# Mutating a minibinder against a hemerythrin-like domain

The target was a hemerythrin-like domain-containing protein from Gammaproteobacteria.

Target sequence: MSQLIQDFKSEHLQISDLLLQAREVGVGNQQGRDLILSAKKMLLAHLNKEDQYLYPVLREAAENDESLKSTLTDYALDMDKISYDVMAFFSLYETGENTTEHFQQDCNNIIKALSKRITKEEAVLYKTYDKIKGA

Starting minibinder: MSRSELIRRIAEHAPMRNFARRTLEELARERPGEFRRFLEDLLRQLREMAPKFKPEDSFVVRVKAGEGALTVYMTGRQAEKVIRELERYLS

All structures and binding outcomes here were computed, and none was measured.

## Helix 2 and the strands

The first mutant combined N18→W, S58→T and Y73→S. Of the two, the baseline (the best design so far, initially the starting sequence) was by far the better predicted binder. Binder N18 in helix 2 and S58 in strand 1 had made backbone hydrogen bonds to target D51 and S91, respectively, while Y73 in strand 2 lay against target L44 and M87. The mutant could not be placed reliably, leaving the cause open.

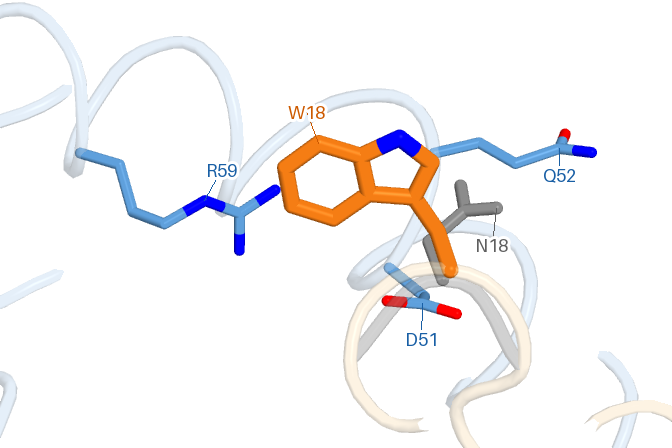
N18→W overlaid on the baseline pose near target D51, Q52 and R59, with the old side chain gray, the new one orange and target residues blue. Each close-up shows one of several predicted models, with close polar atoms joined by dashes; the text counts only contacts that most of the models share.

For N18→L with F53→Q, the model indicated impaired binding. L18 kept the backbone bond to target D51 and added packing against target Q52, while binder loop position 53 made no lasting contact either way. New hydrogen bonds appeared elsewhere, so the contacts did not explain the decline.

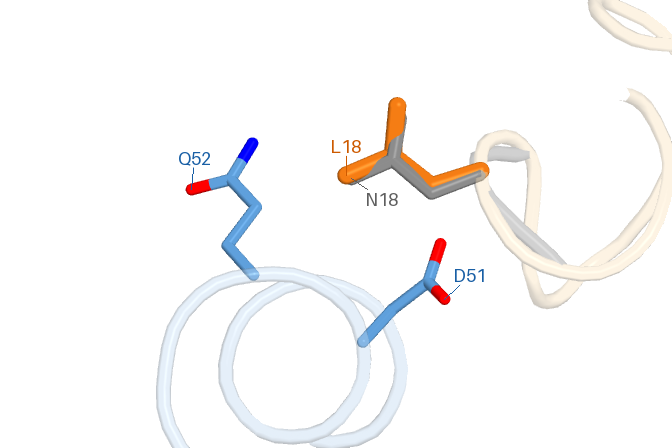
N18→L beside target D51 and Q52.

With P15→N and R62→N, predicted binding deteriorated sharply. Binder loop residue P15 had only grazed the target, whereas R62 in strand 1 had formed a salt bridge with target D80 and rested against target Y84. No dependable pose emerged. Asparagine lacks both arginine's charge and proline's rigidity, and either loss could have mattered.

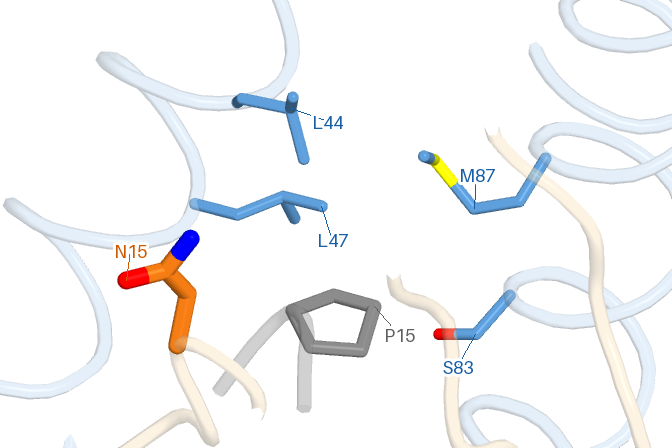
P15→N overlaid on the baseline pose near target L44, L47, S83 and M87.

Between the baseline and a mutant carrying N18→I, D57→N and T71→I, the prediction strongly favored the baseline. Binder T71 in strand 2 had hydrogen-bonded to target D80 and the backbone of target D80 and Y84. Isoleucine has no hydroxyl for such bonds, but the mutant's placement was too uncertain to confirm that explanation.

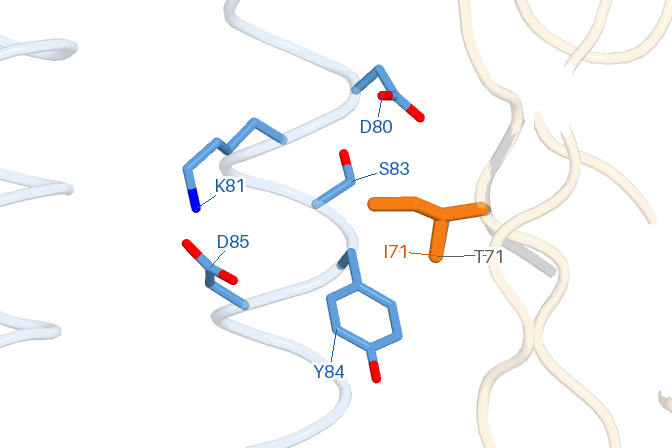
T71→I overlaid on the baseline pose near target D80, S83 and Y84.

## Loop position 57 and the start of helix 2

The model's output for D57→Q with R77→E was improved binding. Binder D57 had sat near target E97, pairing two negative charges, whereas neutral Q57 packed against target T95. Relief of that repulsion was a plausible cause, although the charge reversal at binder position 77, in helix 4 and without lasting target contact, may have contributed. This mutant became the baseline.

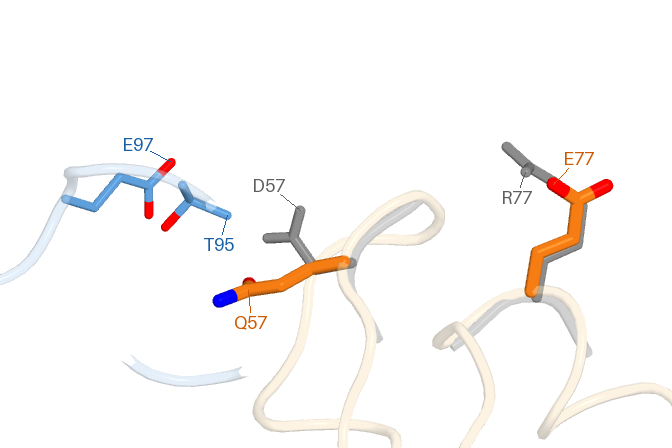
D57→Q, from the mutant also carrying R77→E, with target T95 and E97.

The takeaway for N18→F, F53→Y and V72→F was a steep fall in predicted binding. F18 retained the backbone bond to target D51 and packed against target D51 and Q52. Binder position 53 lost a faint contact with target S91, and position 72 in strand 2 stayed off the interface. These small changes did not account for the fall.

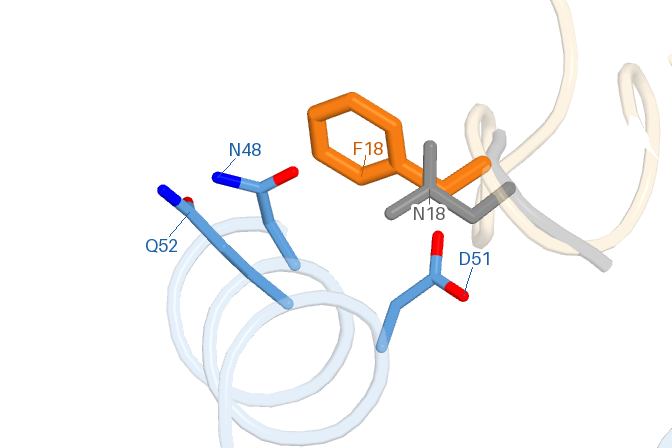
N18→F near target N48, D51 and Q52.

Set against F19→A, Q57→Y and V60→H together, the baseline was predicted to bind much better. Binder F19 in helix 2 had packed against target A76, Q57 against target T95, and V60 in strand 1 against target Y84 and M87. The mutant gave no trustworthy pose. Shrinking F19 or placing polar histidine on a hydrophobic patch might each have been costly.

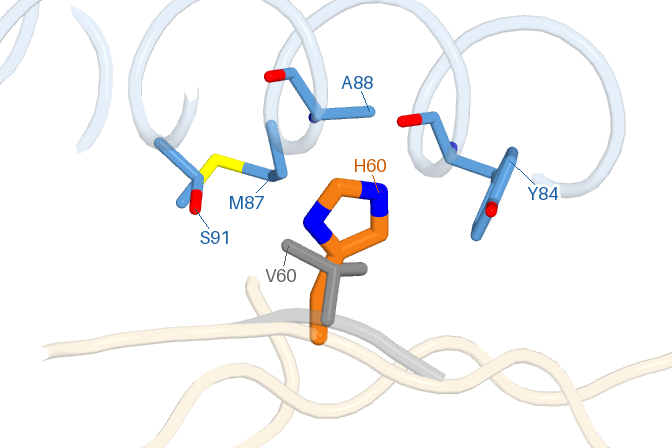
V60→H overlaid on the baseline pose near target Y84, M87, A88 and S91.

For N18→F, M49→N and V61→T, the model returned improved binding. F18 kept the backbone bond to target D51, and this time also reached target Y55, P56 and R59, a surface suited to an aromatic ring. Binder position 49 in helix 3 remained out of contact, and position 61 in strand 1 still only brushed target Y84. Elsewhere, binder P15, V60 and Y73 gained packing, while F19 lost its backbone bond to target D51.

All three mutations entered the baseline. Since N18→F had also appeared in a much poorer mutant, any benefit from it apparently depended on the accompanying mutations.

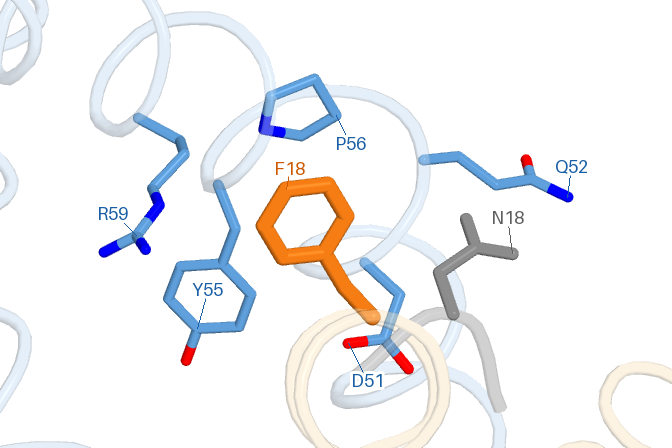
N18→F with target D51, Y55, P56 and R59.

## Around target D80 and S83

With T61→I and L70→K, predicted binding deteriorated greatly. Binder positions 61 and 70, the latter in strand 2, only skimmed target Y84 and D80, respectively, before and after. Binder Y73 lost its packing against target K40, perhaps because the strands had been disturbed.

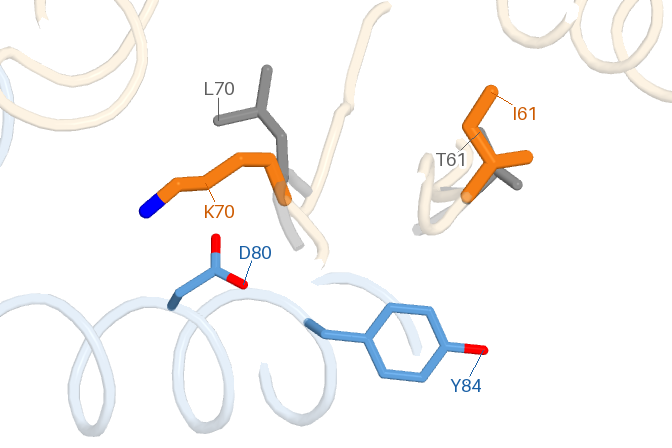
L70→K and T61→I near target D80 and Y84.

Of the baseline and a mutant with T61→M and L70→K, the baseline was the far stronger predicted binder. The slight contacts at both positions gave way to an unresolved pose. The shared lysine was a suspect, since charge can disrupt a strand's hydrophobic packing, but it was never tested alone.

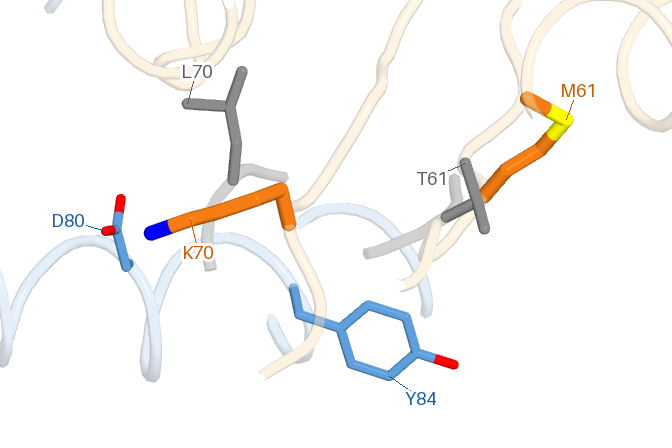
L70→K and T61→M overlaid on the baseline pose near target D80 and Y84.

The model reported essentially unaltered binding for F18→D with F19→R. D18 gave up the packing against target Y55, P56 and R59 and brought a negative charge near target D51. R19 lost contact with target Y55 and Y75 but formed a salt bridge with target D80 and hydrogen bonds to target D51 and A76. Binder P15 and R17 also gained backbone bonds to target N48. Polar gains may have offset the lost packing, and the baseline was retained.

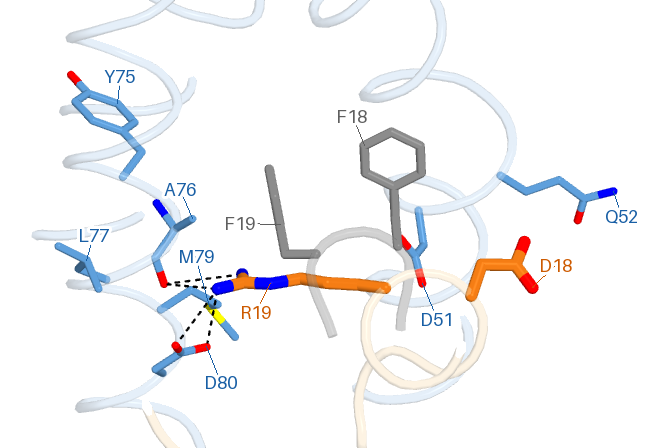
F19→R and F18→D with target D51, Y75, A76 and D80.

The verdict on P15→W with F59→N was a large drop in predicted binding. Binder P15 had nestled against target S83, while F59 in strand 1 had scarcely met target S91. No reliable complex was obtained. Tryptophan may have crowded the loop, or removing phenylalanine may have weakened the binder's fold.

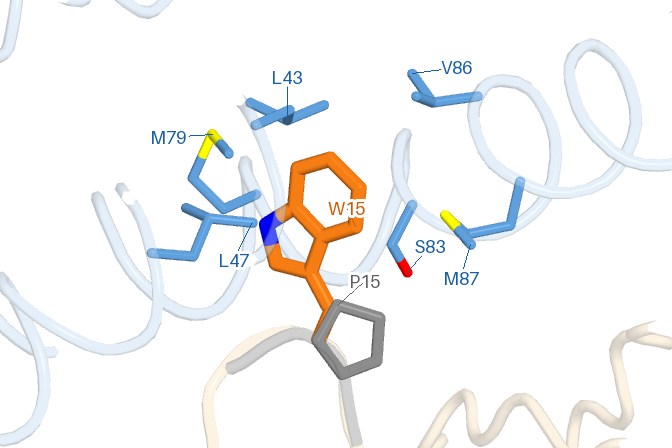
P15→W overlaid on the baseline pose near target L47, M79, S83 and M87.

Between the baseline and the mutant with A69→G and K81→E, the better predicted binder was the mutant. Binder position 69 in strand 2 stayed in marginal contact with target D80, and binder position 81 in helix 4 had no persistent contact before or after. The contacts offered no explanation for the gain. Both mutations were carried forward.

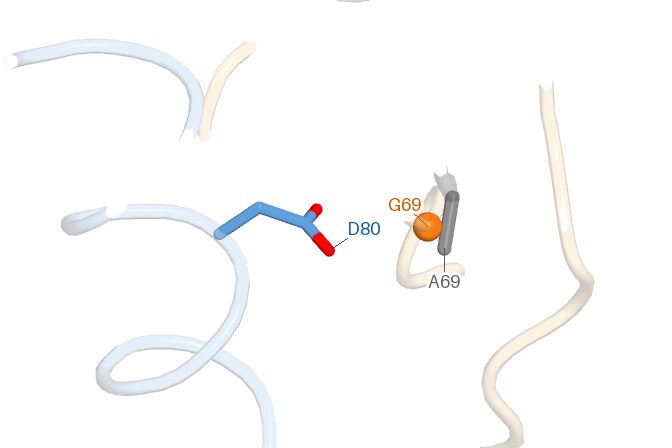
A69→G beside target D80.

## Binder Y73, F18 and M16

For L70→A with Y73→I, the model gave severely impaired binding. In the baseline, binder Y73 hydrogen-bonded to target K40 and packed against target K40, L44 and M87. I73 retained only M87, suggesting that tyrosine's reach and hydroxyl mattered. Binder position 70 still just brushed target D80, though its smaller side chain could have loosened the fold.

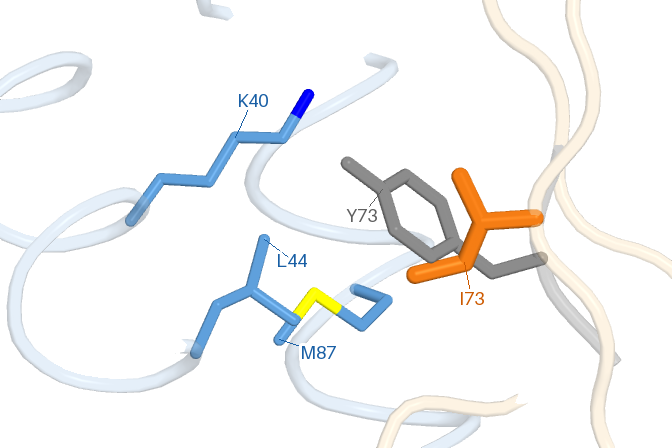
Y73→I with target K40, L44 and M87.

With F18→Y, E26→F and G69→E, predicted binding deteriorated. Y18 preserved the ring's packing but lost the backbone bond to target D51, and binder F19 slipped off target Y55 and Y75. Binder position 26 in helix 2 stayed off the interface, while E69 placed an acid at the fringe of target D80. The individual effects could not be separated.

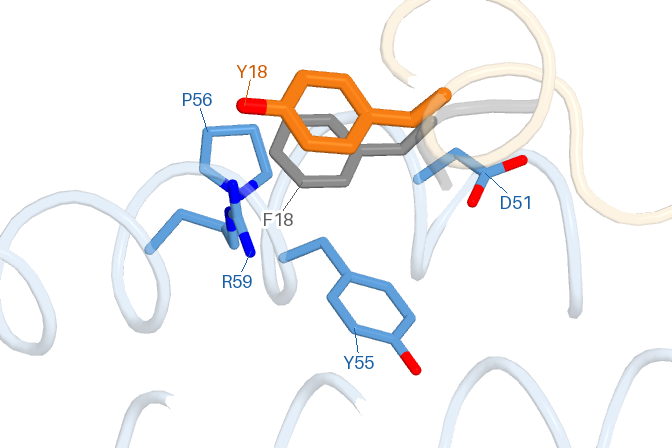
F18→Y with target D51, Y55, P56 and R59.

Compared with the mutant carrying F18→M and Y73→S, the baseline was expected to bind far better. M18 kept the backbone bond to target D51 but traded target Y55, P56 and R59 for Q52. S73 lost target K40 and L44 and hardly reached M87. Losing both rings probably left too little packing, despite new backbone bonds elsewhere.

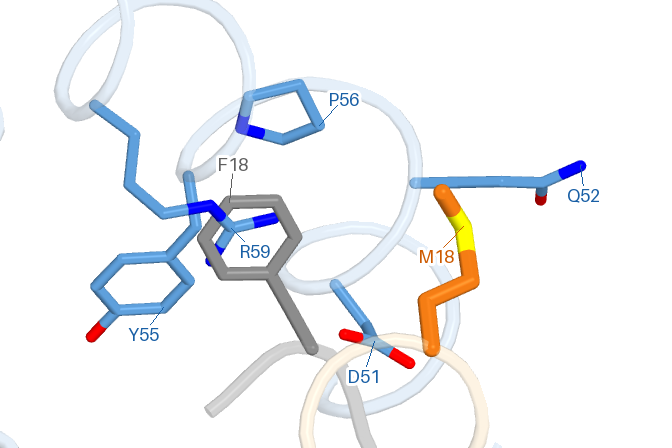
F18→M with target D51, Q52, Y55, P56 and R59.

The model's output for M16→E with F53→W was heavily impaired binding. Binder loop residue M16 had packed against target Y55, M79 and R117. E16 gained a salt bridge with target R117 and a hydrogen bond to target S83, but lost that packing and sat near negatively charged target D51. The exchange was probably unfavorable, although W53, which lost a faint contact with target S91, may have shared responsibility.

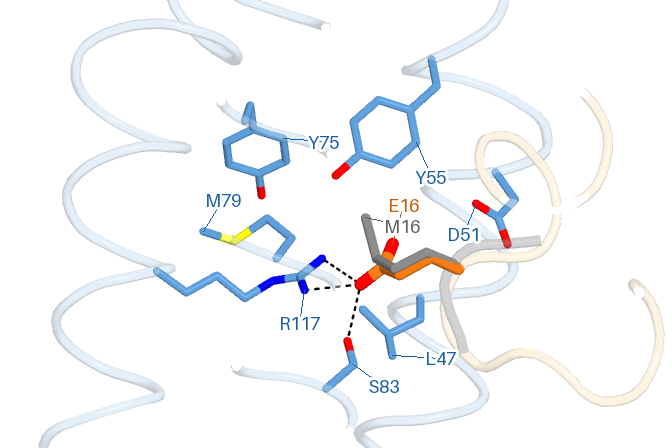
M16→E with target D51, Y55, M79, S83 and R117.

## The whole interface

The best design carried N18→F, M49→N, D57→Q, V61→T, A69→G, R77→E and K81→E. It was predicted to bind far better than the starting design, with a confidently modelled interface.

Final sequence: MSRSELIRRIAEHAPMRFFARRTLEELARERPGEFRRFLEDLLRQLRENAPKFKPEQSFVTRVKAGEGGLTVYMTGEQAEEVIRELERYLS

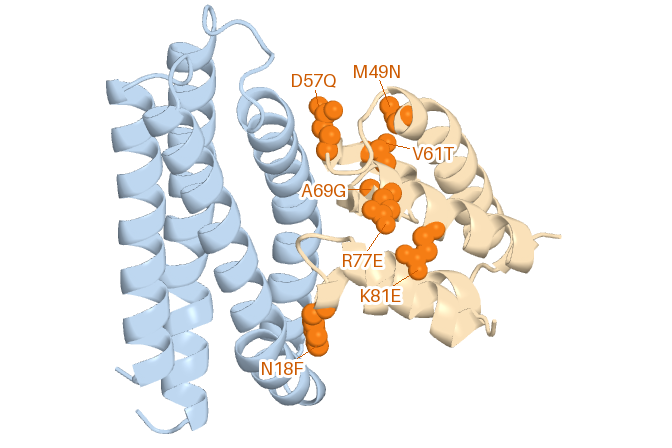
The final complex, with the target pale blue, the binder pale orange and the side chains that differ from the start as orange spheres.

Because mutations came in groups, the preferences at single positions remained inferences. Around target D51 and Y55, the predictions favored proline at binder position 15, hydrophobic methionine at 16, and phenylalanines at 18 and 19, with backbone bonds from 17 and 18 to target D51. Aspartate at 18 paired with arginine at 19 was a comparable alternative.

Along the binder's strands, they favored a small hydrophobic side chain at 60 against target Y84, M87 and A88, a positive charge at 62 and a hydroxyl at 71 for target D80, and tyrosine at 73 spanning target K40, L44 and M87. Neutral glutamine was preferred at binder position 57, near target T95 and E97.

The predictions argued against acids at binder positions 16 and 57, smaller side chains at 73, and replacing L70 or F53, even though those two residues made little contact with the target.